Target, a phage tail protein: MAGNDFGGRMSVRLSSGAYLSLRGTFSVMRGRQSNEAITNQDGSTDRIGTPTSPRANVTFKDSGADLDALMTAPRQNIVITEEFTGVTHHYISAFFTGDSDNNRLNGEVSGLTIVGEDYRRTGG

Starting design, a 63-residue minibinder: SKEEIFKALDELLKTMSAEDIETLIQVAAKGMMTSDDPQFWDEILNRLFKRFFKLEEEEAANQ

In silico complex, binder last:
């Protein structure tokens, strides 16, 4: 079996028609629970679980997107396409969270997280 | 019209397998990325995912 392909150009299309070209950071957190371990003095270990939503941290190129409209948009399917691999990430009934940081020196918009009610990966 | 397309889609989805719906999701994602009317494809995706997850729930309940 051949090895797997990763990376390549990644882009986002919103229902508004906005097109965002990802730059630098794209990480996907698909887990629905975050666990911590606590070691008790008797040597036993307890687990504490916290529910989590599907989400992705994104940084995209500053191409003049209307960040206020992006943050106030109704929930939508946010579709992220990996052009090299053919993989598509779907964040379902999703929205952006965080505080956008528009760095005018390097042309990046960062500090945003996509949060969905559900997540599905297709293609590849 | 869009209304006629959505009605036809709703009928078609009643007979489709989860595998077939996943294929349509890939087509709709392409439409979303390339179309002049991404809102239309967003609505298509809503219907596809609603049916897809319903089928997954039914399969899980039968396990």
């Amino acid at each position: 079996m051949a090895g797997n392909d990763f990376g390549g150009r990644m882009s986002v299309r919103l229902s508004s028609g906005a097109y965002l070209s990802l730059r630098g950071t794209f990480s996907v957190m698909r887990g629905r629970q975050s666990n911590e371990a606590i070691t008790n003095q008797d040597g036993s270990t307890d687990r504490i679980g916290t529910p989590t939503s599907p989400r992705a941290n994104v940084t995209f190129k500053d191409s003049g997107a209307d960040l206020d409209a992006l943050m106030t948009a109704p929930r939508q399917n946010i579709v992220i396409t990996e052009e090299f691999t053919g993989v598509t990430h779907h964040y379902i009934s999703a929205f952006f969270t965080g505080d956008s940081d528009n760095n005018r020196l390097n042309g990046e918009v960062s500090g945003l997280t996509i949060v969905g009610e559900d997540y599905r990966r297709t293609g590849g | 019209s869009k209304e006629e397309i959505f009605k036809a889609l709703d009928e078609l989805l009643k007979t489709m397998s989860a595998e077939d719906i996943e294929t349509l999701i890939q087509v709709a994602a392409k439409g979303m990325m390339t179309s002049d009317d991404p809102q239309f494809w967003d609505e298509i995706l809503n219907r596809l995912f609603k049916r897809f997850f319903k089928l997954e729930e039914e399969e899980a309940a039968n396990q």

The site lay mainly on the target's β-strands. One side comprised S11 to S15 together with N77 and V79, and the other comprised H90, I92, D118, R120 and T122. The binder met this surface with its second and third helices and the loop between them. All structures and binding outcomes described here came from computational prediction, not from measurement. Each step edited the running best, initially the starting design, and edits were carried forward only where stated.

## Step 1: M32D and D42W

The binder's M32, in helix 2, lay against target L14, S15 and V79, while D42, in helix 3, hydrogen-bonded to target N77. With M32D and D42W, the design was predicted to bind far worse, and no reliable pose emerged. Placing a charge against a nonpolar patch and replacing a polar contact with a bulky ring could each have been costly.

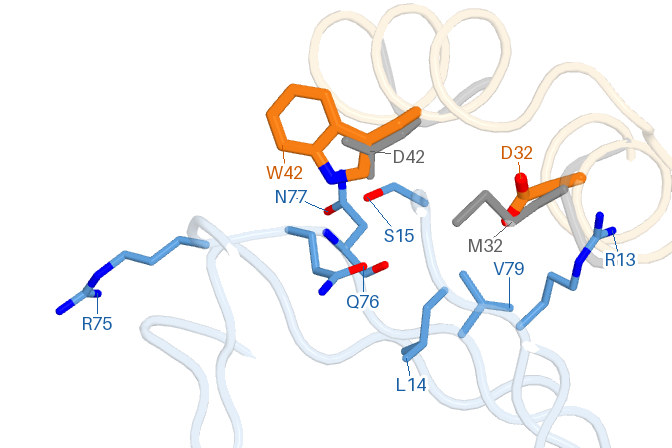
M32D and D42W overlaid on the earlier pose near target R13, S15, N77 and V79, with old side chains gray, new ones orange and target residues blue. These views use one predicted model apiece and draw its polar contacts as dashes; the text goes by what most predictions agree on, which may be fewer bonds.

## Step 2: M33V

M33V shortened a helix 2 residue that packed against target S11, V12 and R13. The edit was computed to be unfavorable, and the binder's placement became uncertain. In this background, the interface may have depended on methionine's reach.

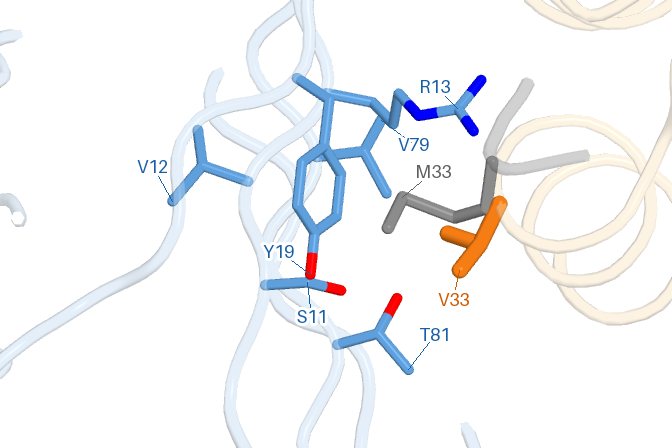
M33V beside target S11, V12 and R13.

## Step 3: D42N

D42N removed the charge from the binder residue that touched target S15 and hydrogen-bonded to N77. Predicted binding was essentially unchanged, and the edit was not kept. Asparagine preserved the hydrogen bonds, suggesting that a small polar group mattered more here than a negative charge.

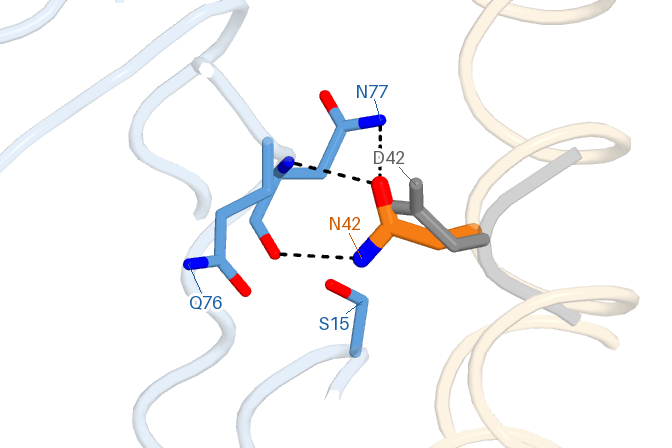
D42N beside target S15, Q76 and N77.

## Step 4: M32L, M33W and F49Q

M32L and M33W replaced the methionines lying along target S11 to S15, and F49Q replaced a helix 3 ring resting on target H90, I92 and R120. The modelled interface deteriorated sharply, leaving no dependable pose. Crowding by tryptophan and loss of the ring were both plausible causes, but could not be separated.

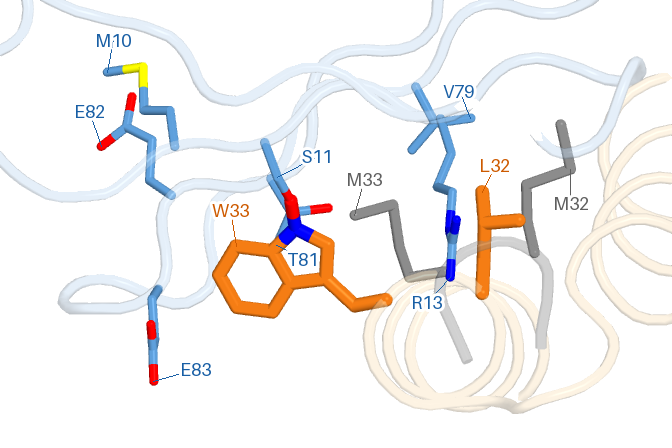
M33W and M32L near target S11, R13, V79 and T81.

## Step 5: E22D, M33L and E56D

E22D in helix 2 and E56D in helix 3 shortened the glutamates that formed salt bridges with target R120, while M33L altered the contact with S11 to R13. This variant was predicted to bind worse and could not be placed with confidence. The aspartates may have fallen short of the arginine, although leucine could also have been responsible.

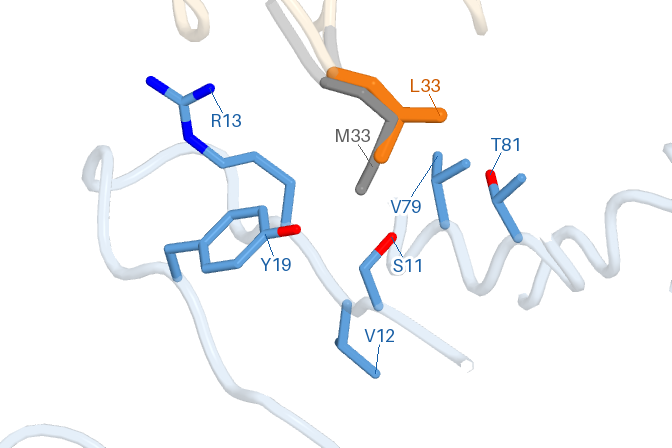
M33L beside target S11, V12 and R13.

## Step 6: F49L

F49L alone removed the binder's ring from target H90, I92 and R120. It was predicted to destabilize the complex, and the pose became uncertain. Since leucine is also hydrophobic, this surface probably favored the size and flat face of an aromatic side chain.

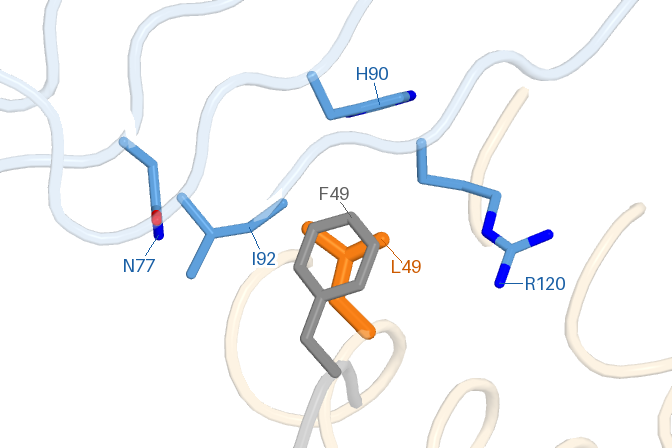
F49L near target H90, I92 and R120.

## Step 7: E22Q and F49I

E22Q neutralized a salt-bridge partner of target R120, and F49I put a β-branched residue in place of the ring on H90 and I92. The pair was computed to be highly unfavorable and yielded no convincing pose. This agreed with an aromatic preference at binder position 49, though the lost charge may have contributed.

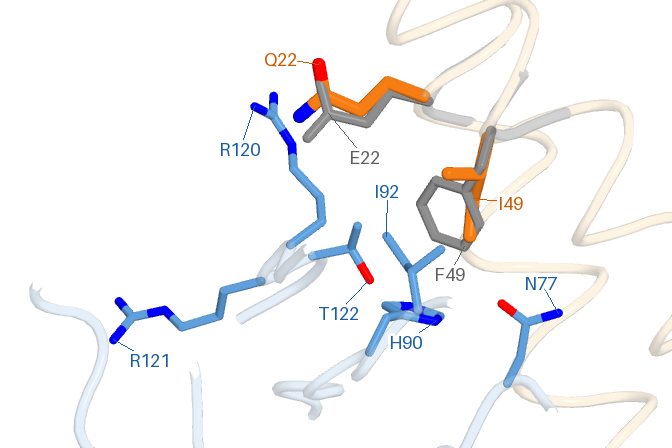
F49I and E22Q overlaid on the earlier pose near target H90, I92 and R120.

## Step 8: S35P, D42S and F53L

The binder's loop residue S35 made a backbone hydrogen bond with target R13, D42 bonded to N77, and F53, in helix 3, covered I92 and D118. After S35P, D42S and F53L, the modelled interface deteriorated and its geometry was unresolved. Proline restricts the backbone and lacks an amide hydrogen, while the other edits reduced side-chain reach, so any of them might have hurt.

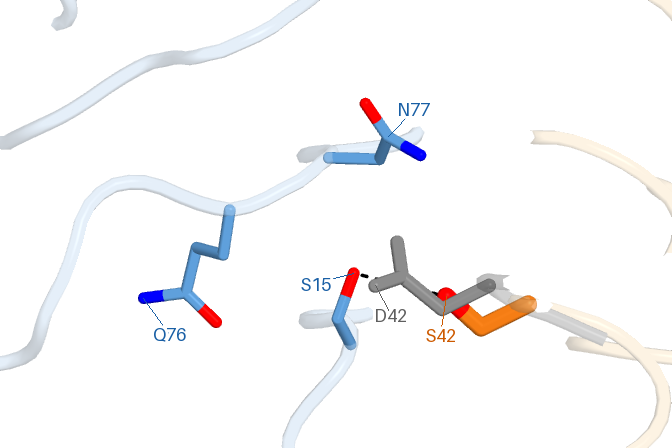
D42S beside target S15, Q76 and N77.

## Step 9: E22W and M32F

E22W replaced a salt bridge to target R120, and M32F replaced the methionine on L14, S15 and V79. The design was predicted to bind better and became the running best. W22 packed against target R120 and T122, while F32 retained methionine's contacts and added packing on R13. The binder's M33 also shifted, gaining contact with V79 and exchanging its backbone hydrogen bond to R13 for one to Y19. Aromatic rings can lie flat along arginine side chains, which may explain the gain, but neither edit was tested alone.

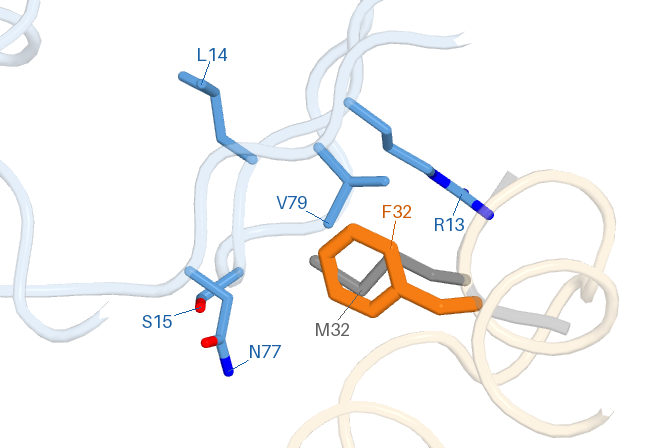
M32F beside target R13, L14, S15 and V79.

## Step 10: F32M, F53V and E56K

F32M restored methionine beside target R13 and V79, F53V shrank the residue covering I92, D118 and R120, and E56K reversed the charge of R120's remaining salt-bridge partner. Together they were predicted to destabilize the complex severely, and no trustworthy pose was found. Repulsion between lysine and arginine may have compounded the loss of both rings.

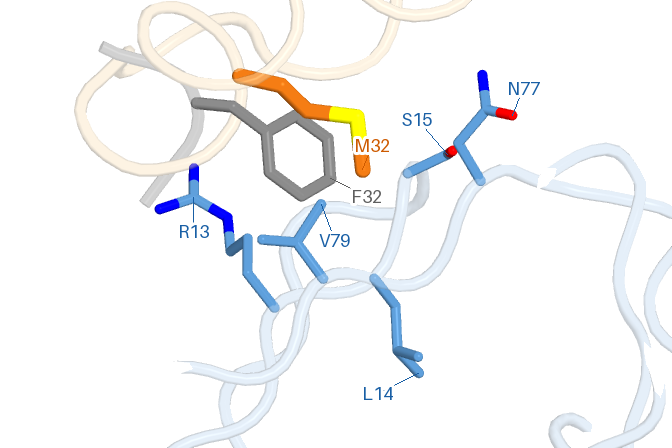
F32M beside target R13, L14, S15 and V79.

## Step 11: F32D, M33Q and F49Y

F32D and M33Q introduced polar groups where the binder packed on target S11 to S15 and V79, and F49Y added a hydroxyl to the ring on H90 and I92. The variant was predicted to bind much worse, with no well-defined placement. As in step 1, aspartate at position 32 was a likely liability, and the effect of tyrosine could not be read separately.

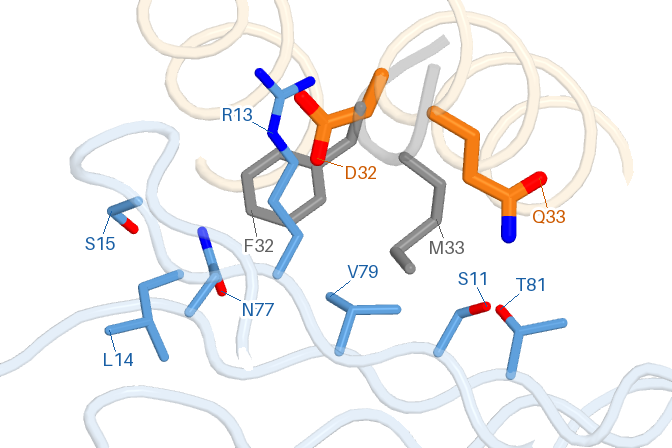
M33Q and F32D overlaid on the earlier pose near target R13, L14 and V79.

## Step 12: I25M, Q26H and F49Y

In the binder's helix 2, I25 only grazed target H90 and Q26 rested on T122, while F49 covered H90, I92 and R120. With I25M, Q26H and F49Y, the modelled interface improved, and all three were carried forward. M25 reached target R120, and H26 hydrogen-bonded to T122 and touched G123. Y49 kept the packing on H90 and I92, traded R120 for N77, and hydrogen-bonded to H90. Adding polar bonds while retaining packing probably helped, although no single edit could be credited.

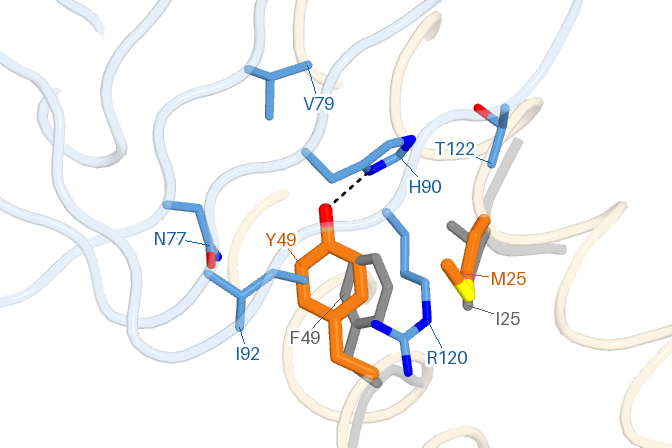
F49Y and I25M near target N77, H90, I92 and R120.

## Step 13: A29V

A29V enlarged a helix 2 residue that lightly touched target V79, T88 and H90. It was computed to be strongly unfavorable. V29 packed on T88, but the binder's W22 and M25 lost their packing on R120, and H26 lost its hydrogen bond to T122. The larger side chain probably wedged the helix away from the sheet, so that a local gain cost contacts elsewhere.

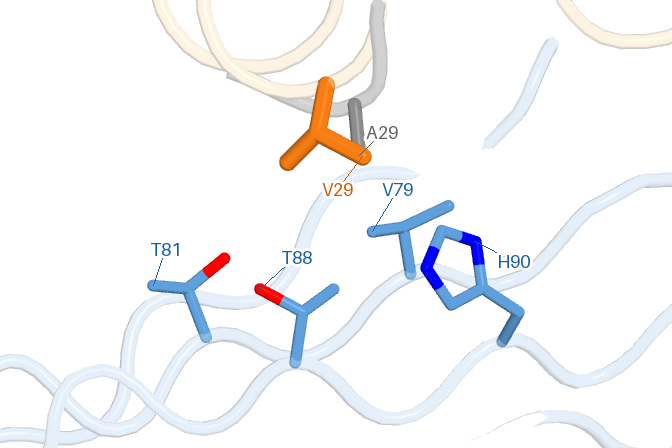
A29V facing target V79, T81, T88 and H90.

## Step 14: S17T, T34V and L45I

S17T changed a binder loop residue with no persistent target contact. T34V, in helix 2, changed one that brushed target R13 and Y19, and L45I, in helix 3, one that brushed N77 and V79. Predicted binding was far worse. I45 packed on N77 and H90, and binder M33 and Y49 gained contacts, but W22, M25 and H26 lost packing on R121, R120 and G123, respectively. Branching at position 45 may have tilted the binder, though that edit was not isolated.

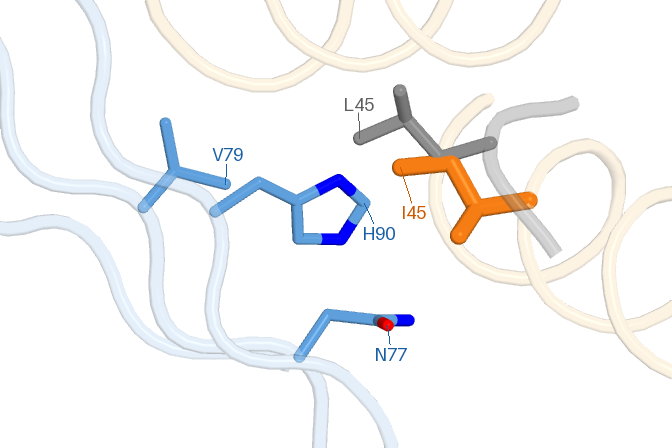
L45I near target N77, V79 and H90.

## Step 15: Y49L

Y49L removed the ring that packed on target N77, H90 and I92, along with its hydrogen bond to H90. The modelled interface deteriorated markedly, and the binder had no secure pose. Leucine had now fared worse than both phenylalanine and tyrosine in single edits, strengthening the case for an aromatic residue here.

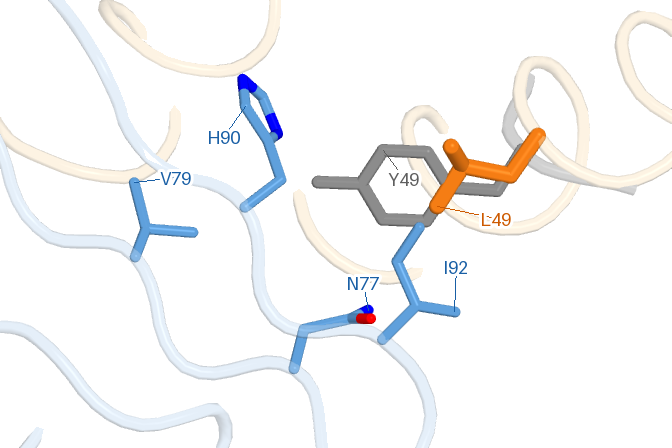
Y49L near target N77, H90 and I92.

## Step 16: L45N and F53Q

L45N and F53Q placed amides on the binder's helix 3, where leucine had skimmed target N77 and V79 and phenylalanine had covered I92, D118 and R120. They were predicted to destabilize the complex greatly, leaving its arrangement in doubt. Lost nonpolar cover over V79 and I92 was a plausible cause, as was poorer packing within the binder.

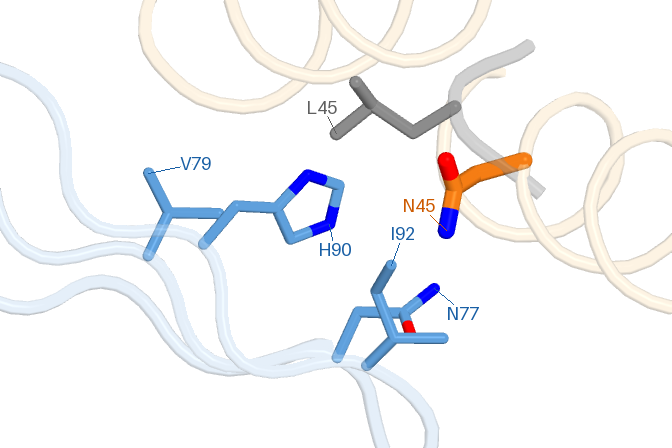
L45N near target N77, V79 and H90.

## Step 17: M33V

M33V was tried again, now that the binder's M33 packed on target S11, V12, R13 and V79 and made a backbone hydrogen bond to Y19. The variant was predicted to bind better and became the running best. V33 packed on S11, R13, V79 and T81, and its backbone bonded to R13. The same edit had been unfavorable in step 2, so its value depended on the background. Perhaps the intervening edits, including neighboring F32, seated the helix so that a compact side chain fitted, but the contacts did not establish this.

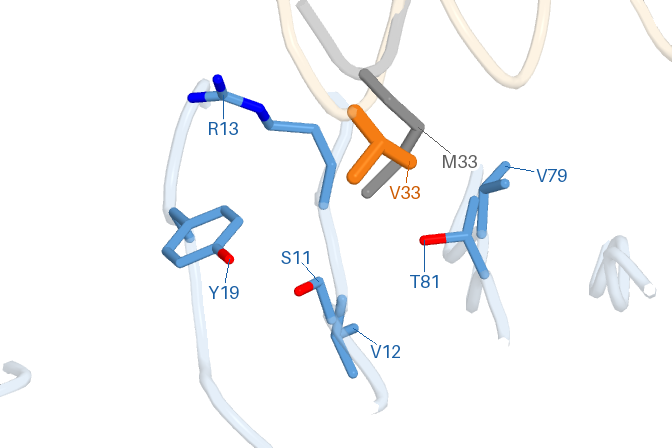
M33V beside target S11, R13, V79 and T81.

## Step 18: T23E, A29G and L45I

T23E altered a helix 2 residue with no lasting target contact, while A29G and L45I altered binder residues in light contact with target V79 and its neighbors. The combination was computed to be very unfavorable and gave no credible pose. Glycine may have loosened the helix, and isoleucine at position 45 had also accompanied the large loss in step 14.

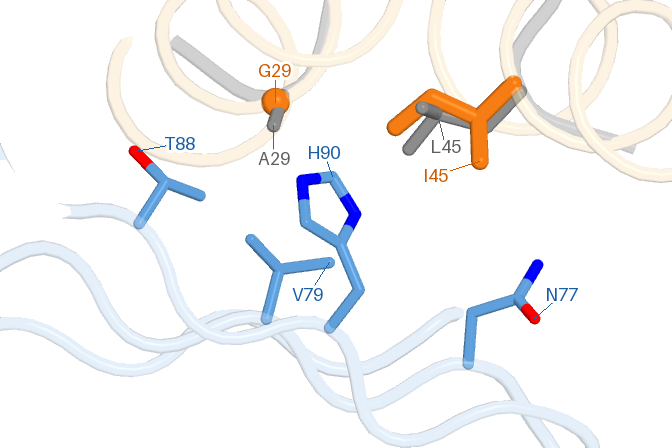
A29G and L45I near target N77, V79, T88 and H90.

## Step 19: T15I, T34V and Q39G

T15I lay in the binder's helix 1, without steady target contact. T34V and Q39G, the latter in helix 3, changed residues that just reached target R13 and S15 to S16, respectively. The modelled interface was about as good as before, and the edits were not kept. V34 still grazed R13, while I15 and G39 made no consistent contact. These positions appeared peripheral, making T34V a less likely cause of the loss in step 14.

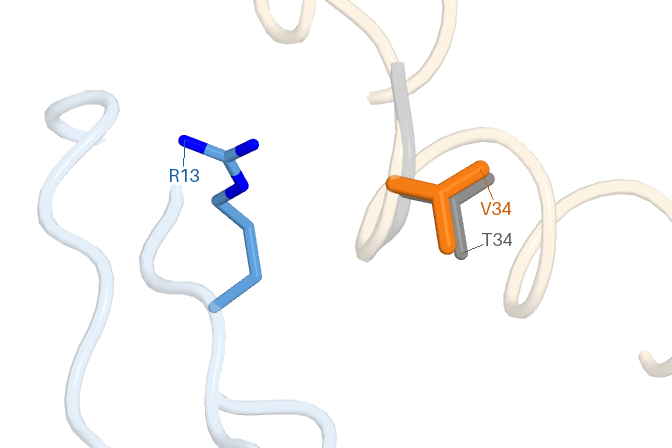
T34V beside target R13.

## The resulting design

The best design overall, reached in step 17, carried E22W, I25M, Q26H, M32F, M33V and F49Y. It was predicted to bind far better than the starting design, with a confidently modelled interface.

Final sequence: SKEEIFKALDELLKTMSAEDIWTLMHVAAKGFVTSDDPQFWDEILNRLYKRFFKLEEEEAANQ

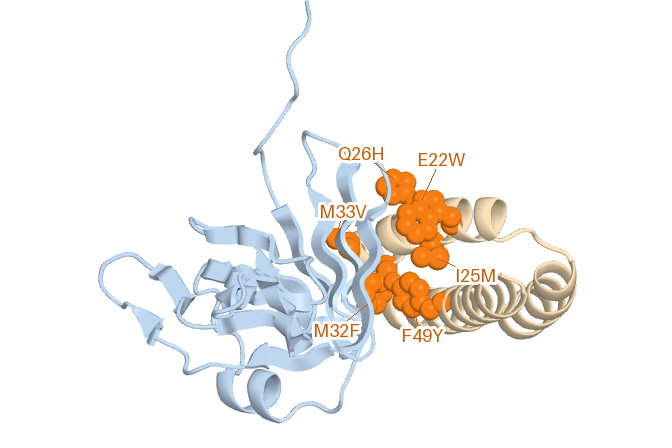
The whole final complex, with the target pale blue, the binder pale orange and side chains that differ from the start as orange spheres.

## What the target favored

The predictions favored nonpolar packing along target R13 to S15 and V79, supplied by an aromatic residue at binder position 32 and, once the other edits were present, valine at 33. Backbone hydrogen bonds from positions 32, 33 and 35 to R13 accompanied this packing. Over target H90 and I92, the clearest preference was for a ring at binder position 49, where tyrosine also offered a hydrogen bond. F53 extended this cover, though it was never varied alone.

Around target R120 and T122, the best design combined packing by W22 and M25, a hydrogen bond from H26 and a salt bridge from E56. Target N77 was met by small polar side chains at binder positions 42 and 46, with aspartate and asparagine performing alike at 42.

The predictions argued most directly against leucine at position 49 and against enlarging A29 to valine. Evidence from combined edits also discouraged aspartate at 32, glycine at 29, lysine at 56, and replacement of L45 or F53. Light contact did not always mean spare room, and an edit rejected in one background could be favored in another.